# Shaping a nanobody against a DUF4160 protein

The target is a DUF4160 domain-containing protein from Spirosoma, and the sequence used here may be just one domain of it. The site combines a helical stretch around a methionine, a phenylalanine and a leucine with nearby strands, the start of the chain and a polar patch toward its far end.

Target sequence: MPTVFTQAGLRFFFVMFDLLNEPFHIHVGDGGRKLCKYWIFADGVVQLADNQGFKQRELNNIEKTLAEQMPYIQETYGAYCTKNNIAVNYKIRRVA

Starting nanobody: EVQLQESGGGLVQAGGSLRLSCAASGSTSSISYTGWYRQAPGKQREVVAVINTGGGTGYVDSVKGRFTISRDNAKNTVYLQMNSLKPEDTAVYYCNVEYKNPGRPEEWGKGTLVTVSS

Predicted starting complex, target first:
């Protein structure tokens, strides 16, 4: 599970099985019981896909971090796809 | 605490087939998915195929239709059937396991060499 970065005791990472089967998303874990998953859209918007154990305040902080780090996250995803010969695949979102 | 033993590598002519095996022992119930990776000389290690405990699979485009990943739960073994082999498939092939607990480091086998001659 390649780590994208760590911040505030949280690990932000990819899952290779998912990258081969699903549109881009990022996992966030505290190394223990707390784990969540966010869809990352091509325009940099995020959407909570799953949450185990994070409180709403913690999720709000994670979303702020994701927004701040979005250029790095998307650059790292693109580089990882190139390394592994995987086509870049963002989830499609309807813009209101 | 999973130990991995790869086997089945060797020398084969282009167009030939090989079957790699990755036998897992130890705490195998803690595995989320198993993968095959490869590293050609002078290149970075790259993913080839993955399989989860439910039998769901994933492949890179360059091997789709030629390689098949499968598992035998009774033997705790994951296979990579490689057909229509090409010289560019020449690499050391590694299996790995990813745990259900993402805080646990992945485990890697020692690798098995596959050489495809033209």
């Amino acid at each position: 599970m390649p780590t994208v970065f760590t911040q505030a005791g949280l690990r932000f990472f990819f899952v290779m099985f998912d990258l081969l089967n699903e549109p881009f998303h990022i996992h966030v874990g505290d190394g223990g019981r707390k784990l969540c998953k966010y869809w990352i859209f091509a325009d940099g918007v995020v959407q909570l896909a799953d949450n185990q154990g994070f409180k709403q305040r913690e999720l709000n902080n994670i979303e702020k971090t994701l927004a701040e780090q979005m250029p790095y996250i998307q650059e790292t995803y693109g580089a990882y796809c190139t390394k592994n010969n995987i086509a870049v695949n963002y989830k499609i979102r309807r813009v209101a | 605490e999973v130990q991995l033993q790869e086997s089945g590598g060797g020398l084969v002519q282009a167009g030939g087939s090989l079957r790699l095996s990755c036998a897992a022992s130890g705490s195998t119930s803690s595995i989320s998915y198993t993968g095959w990776y490869r590293q050609a000389p002078g290149k970075q290690r790259e993913v080839v195929a993955v399989i989860n405990t439910g039998g769901g699979t994933g492949y890179v485009d360059s091997v789709k239709g030629r390689f098949t990943i499968s598992r035998d739960n009774a033997k705790n073994t994951v296979y990579l059937q490689m057909n229509s082999l090409k010289p560019e498939d020449t690499a050391v092939y590694y299996c790995n396991v990813e745990y259900k607990n993402p805080g646990r480091p992945e485990e890697w086998g020692k690798g098995t060499l596959v050489t495809v001659s033209s």

All structures and binding effects here come from computation, and none has been measured. Residues are numbered sequentially along each chain, not by an antibody scheme.

At the start, the nanobody's Y33, V47, V50 and N52 gather around target V15, M16, F17 and L20. Its CDR3 loop reaches target M1, R11 and F13, while framework residues meet target K83 through I86. Each design is compared with the baseline, the best design up to that point.

## The CDR3 edge and the CDR2 flank

What happens with G103D, where the binder's glycine only brushes target G31? Computed binding goes up, and the swap enters the baseline. D103 forms a salt bridge with target R11. The likely gain is a negative charge placed beside a positive one, where glycine has no side chain to offer.

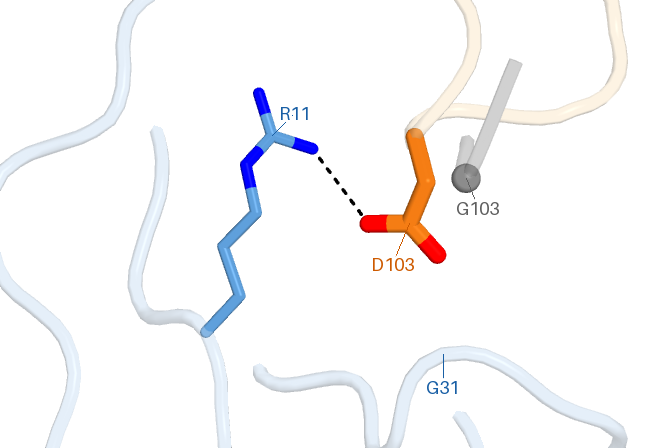
G103D beside target R11 and G31, with the old residue in gray, the new one in orange and target residues in blue. Here and below, any dashes link polar atoms that lie close in one sampled model; the text follows the consensus of the predictions, so the two can differ.

How do T57S and G58L fare together, given that binder T57 grazes target F17 and N21, and G58 grazes target L20 and N21? Predicted affinity decreases sharply, and the complex can no longer be modelled with confidence. Leucine may crowd a space that suits glycine, but neither swap is tested alone, so the cause stays open.

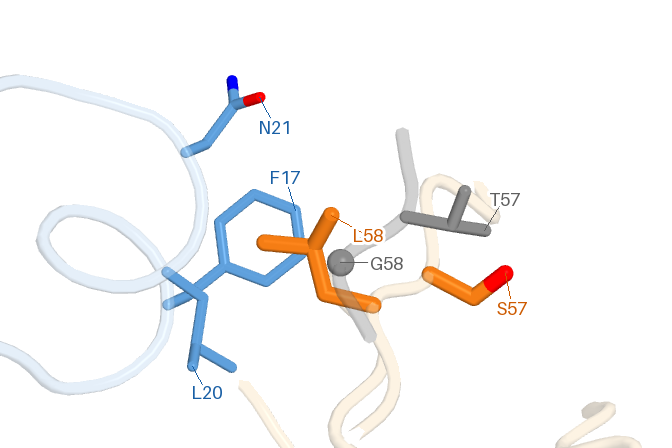
T57S and G58L near target F17, L20 and N21.

Binder I51 lies at the fringe of target F17, and D103 pairs with target R11. What do I51L and D103E do? Computed binding stays about level, so the baseline stands. L51 has no lasting target contact, while E103 keeps the salt bridge and also rests against target G31. Elsewhere, binder V60 meets target N85, but Y33 loses its hydrogen bond to the target M16 backbone and V47 leaves target I86. These small changes may offset one another.

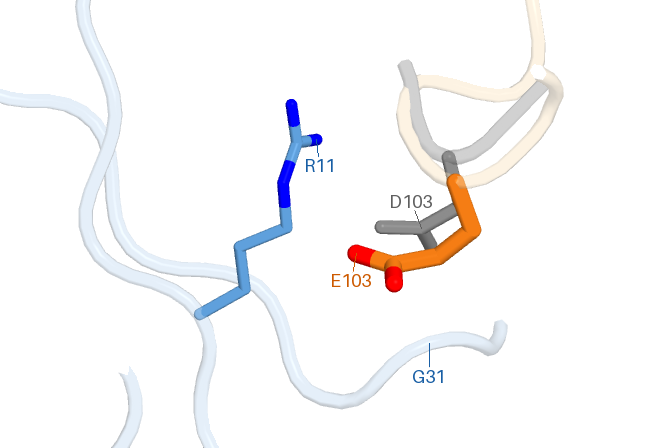
D103E with target R11 and G31.

## The patch around target F17

Binder Y33 lies against target V15 and F17 and hydrogen-bonds to the backbone of target M16. What does Y33D make of this position? The swap is predicted to be harmless, though it brings no gain and is not kept. Aspartate only skims target V15 and F17, and the contacts do not explain why losing the ring costs so little.

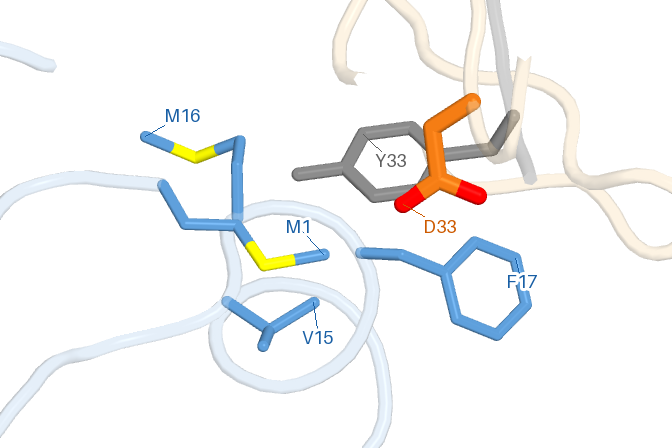
Y33D among target M1, V15, M16 and F17.

What about V50I, which adds one carbon to a binder side chain touching target F17 and L20? Predicted affinity increases, and I50 joins D103 in the baseline. Isoleucine keeps those partners and reaches target M16 too, probably filling this nonpolar patch more completely. Binder Y33 also trades its hydrogen bond for contact with target M1.

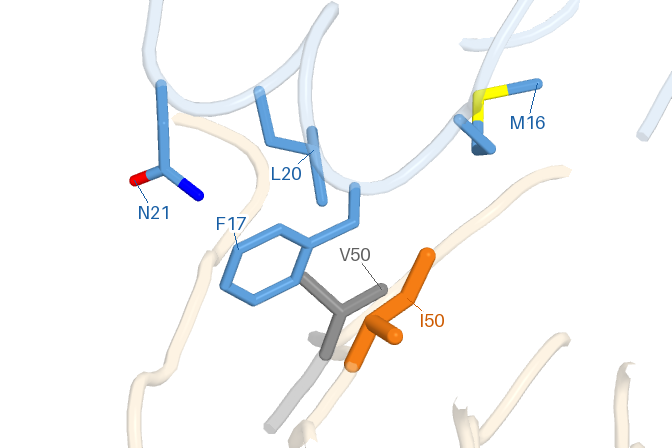
V50I facing target M16, F17, L20 and N21.

With binder Y33 now against target M1, V15 and F17, how does Y33M compare? Computed binding goes down steeply. Methionine still meets target V15 and F17, but both it and binder P102 are out of contact with target M1. The ring may help hold the target's chain end in place, although the earlier tolerance of aspartate, before I50 arrived, argues against a universal need for it.

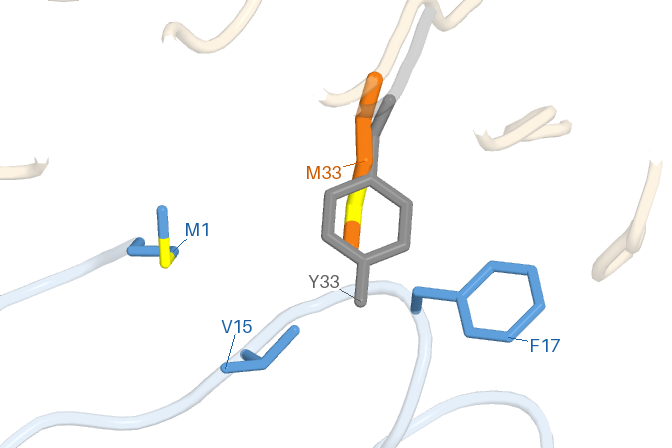
Y33M with target M1, V15 and F17.

## The rim near target L20 and R11

Binder Y59 makes only glancing contact with target L20. Where does Y59M leave the design? Predicted affinity is essentially unchanged, and tyrosine stays. Methionine is just as marginal a partner for target L20, which suggests that the ring contributes little to the interface.

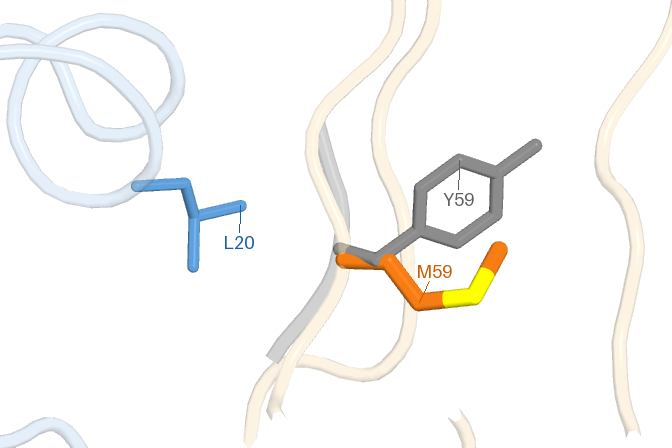
Y59M near target L20.

What does D103E do by itself to a design in which binder D103 bridges to target R11? It is predicted to be harmless, with no advantage over aspartate, which remains. Glutamate preserves the bridge and adds contact with target G31. The charge appears to matter more than the length of the arm carrying it.

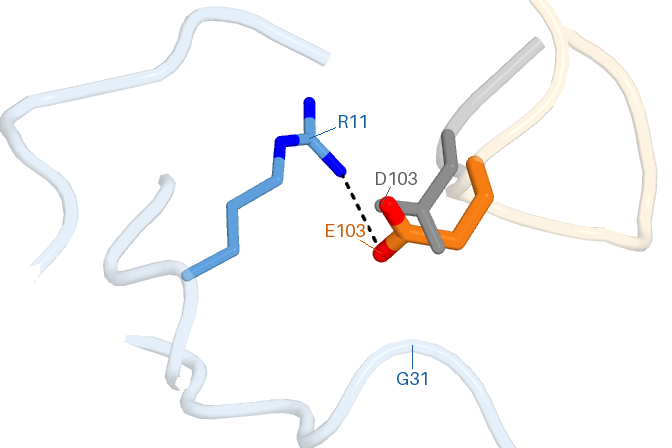
D103E next to target R11 and G31.

And Y59G, which removes the binder side chain that brushes target L20? Computed binding goes down. Glycine is still only marginally in touch with target L20, so the contacts give no explanation. Its flexibility may loosen the binder's backbone beside CDR2, which methionine would not do.

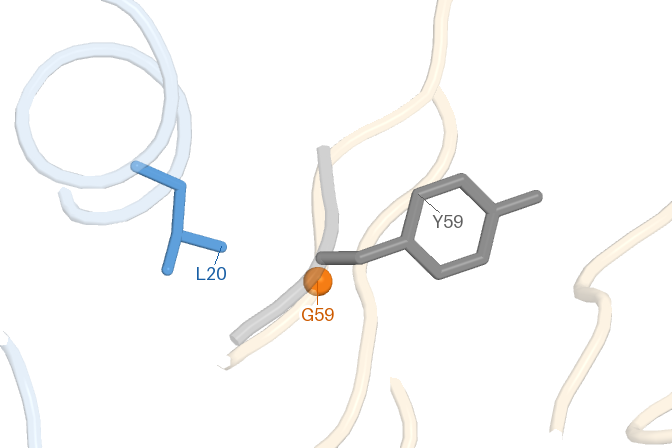
Y59G near target L20.

## CDR1 and its neighbours

Binder Y33 touches target M1, V15 and F17, and D103 pairs with target R11. What follows from combining Y33F and D103E? Predicted affinity holds steady, as does the baseline. F33 keeps all of tyrosine's partners, and E103 again holds the bridge while touching target G31. Since D103E is neutral alone, tyrosine's hydroxyl is probably dispensable here.

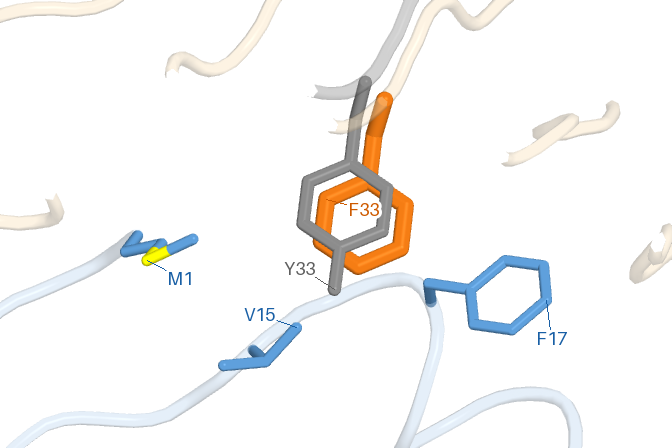
Y33F against target M1, V15 and F17.

How does the design respond to S32Y with I50V, when binder S32 has no consistent target contact and I50 touches target M16, F17 and L20? The pair is predicted to be harmful. Y32 gains target M1, but V50 loses target M16, and binder Y33 gives up target M1 for its old hydrogen bond. This undoes the earlier gain at position 50, the likeliest cause, while the effect of Y32 alone is unknown.

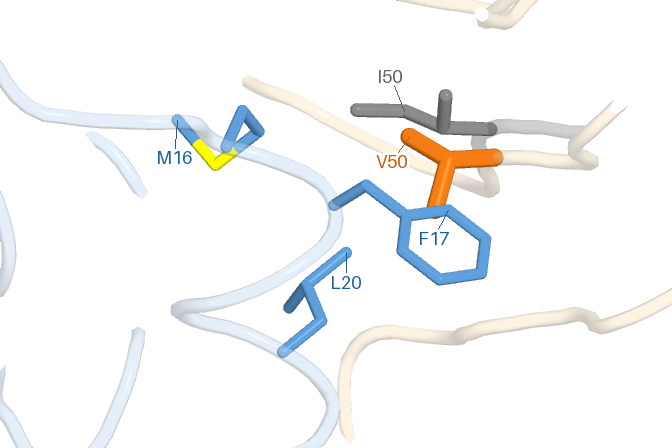
I50V facing target M16, F17 and L20.

Binder S32 has no regular partner on the target, and N52 leans on target F17. What comes of S32A with N52D? Computed binding goes up, and both swaps join I50 and D103 in the baseline. A32 still makes no steady target contact, and D52 still leans on target F17. The contacts do not account for the gain, and neither swap can be credited separately.

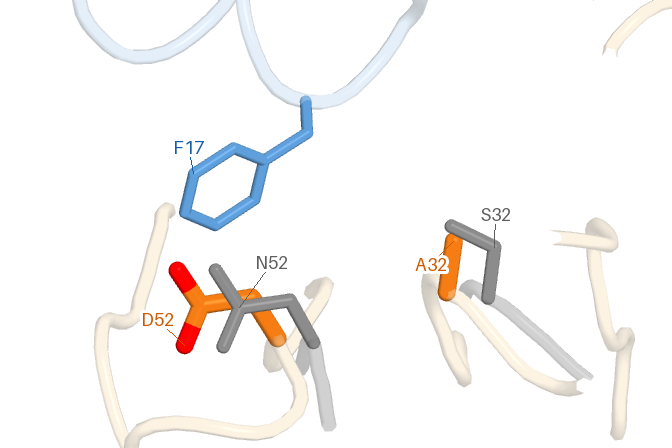
S32A and N52D, shown with target F17.

## Across the three loops

Binder D52 touches target F17, while P102 lies against target M1 and F13 and hydrogen-bonds through its backbone to target R11. What is the effect of D52Y with P102M? Predicted affinity decreases by a wide margin. Y52 still meets target F17, and M102 touches target F13 and L35, but the contact with target M1, the backbone bond and D103's salt bridge all disappear. Losing proline's rigidity may shift CDR3 away from target R11, though the bulkier Y52 could share the blame.

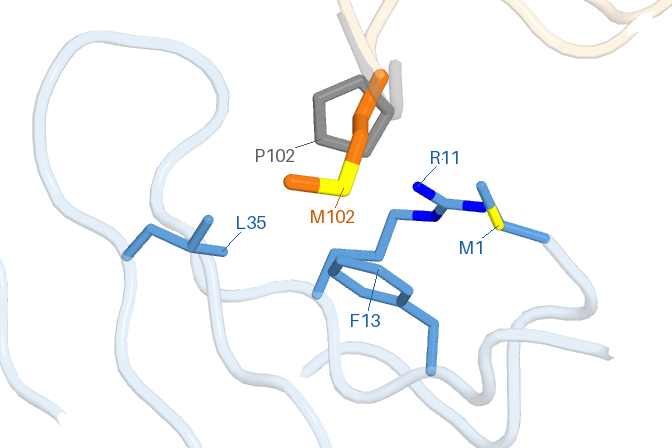
P102M among target M1, R11, F13 and L35.

What does Y33V do in place of the binder ring that spans target M1, V15 and F17? It is predicted to be very harmful, leaving no reliable model of the complex. Valine may be too short to span these partners. With I50 present, phenylalanine is tolerated while methionine and valine are not, which points to ring shape rather than nonpolar character alone. The earlier aspartate result remains unexplained.

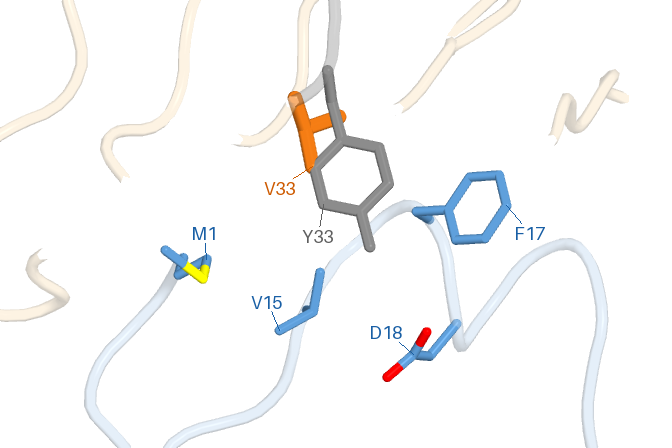
Y33V with target M1, V15, F17 and D18.

How about I50S, where the binder's isoleucine sits against target M16, F17 and L20? Computed binding goes down dramatically. Serine retains only target F17. Being small and polar, it probably leaves the patch poorly filled, consistent with isoleucine also doing better than valine.

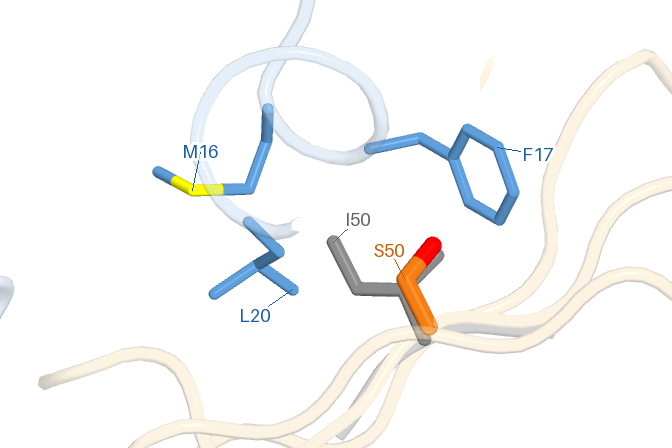
I50S facing target M16, F17 and L20.

Binder Y59 still just grazes target L20, so what does Y59T change? Predicted affinity hardly moves, and the swap is not kept. Threonine has the same faint contact with target L20, suggesting that even a small side chain supplies what glycine lacks.

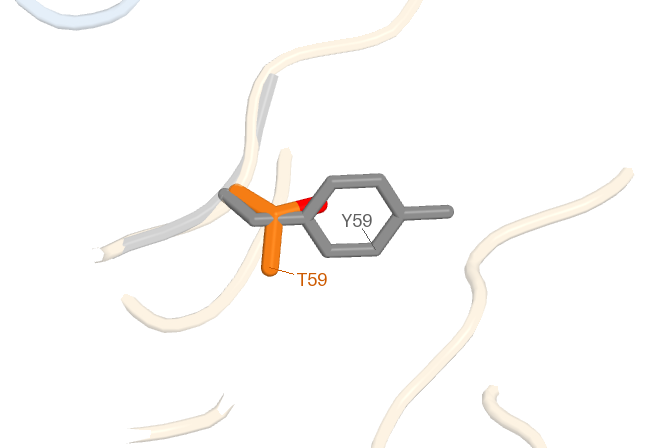
Y59T, with no target residue close enough to be drawn.

What happens with P102K alone, replacing the binder proline that touches target M1 and F13 and bonds through its backbone to target R11? Computed binding goes down. Lysine keeps all of this and adds target L35, so lost contacts are not the explanation. It may cost the loop rigidity, as methionine would, and its positive charge may sit poorly near target R11.

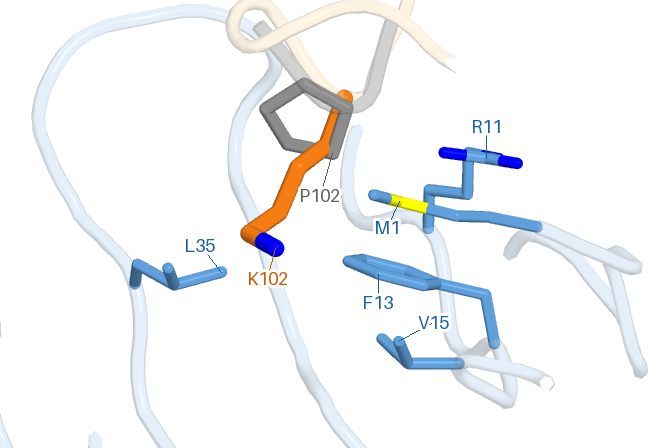
P102K among target M1, R11, F13, V15 and L35.

How does Y59F fare, taking the hydroxyl off the binder ring at the edge of target L20? It is predicted to be harmless, and the baseline stays as it is. F59 remains peripheral, and a new contact between binder V60 and target N85 brings no evident benefit. Of the residues tried at position 59, only glycine carries a predicted cost.

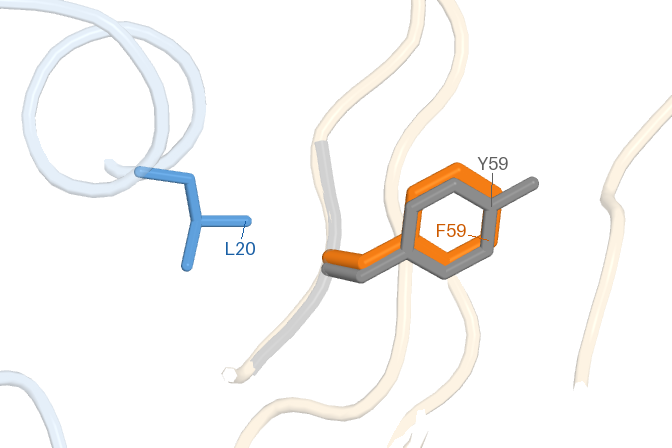
Y59F near target L20.

## The whole interface

The best design carries S32A, V50I, N52D and G103D. Its predicted binding is far better than that of the starting nanobody, and its interface is modelled with confidence.

Its sequence: EVQLQESGGGLVQAGGSLRLSCAASGSTSSIAYTGWYRQAPGKQREVVAIIDTGGGTGYVDSVKGRFTISRDNAKNTVYLQMNSLKPEDTAVYYCNVEYKNPDRPEEWGKGTLVTVSS

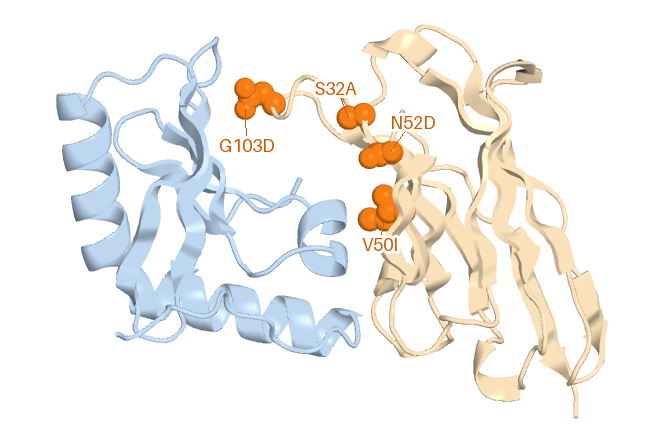
The final complex, with the target in pale blue, the binder in pale orange and side chains that differ from the start as orange spheres.

The predictions favor a binder that fills the nonpolar patch at target M16, F17 and L20, with isoleucine at position 50 rather than valine or serine. Alongside it they favor an aromatic ring at 33, tyrosine or phenylalanine, across target M1, V15 and F17. In CDR3, they favor proline at 102 against target M1 and F13, followed by aspartate or glutamate at 103 to pair with target R11. A32 and D52 are supported as a pair. Binder Q44, V47 and E98 also carry the interface, at target K83, at target M16, L20 and N84, and at target M1 respectively, but no swap tests them.

The same predictions argue against methionine or valine at 33, lysine at 102, and glycine at the otherwise permissive position 59. They also disfavor T57S with G58L, and D52Y with P102M. Extra contacts alone do not ensure a predicted gain: the clearest benefits come from a better fit to the nonpolar patch and a negative charge beside target R11.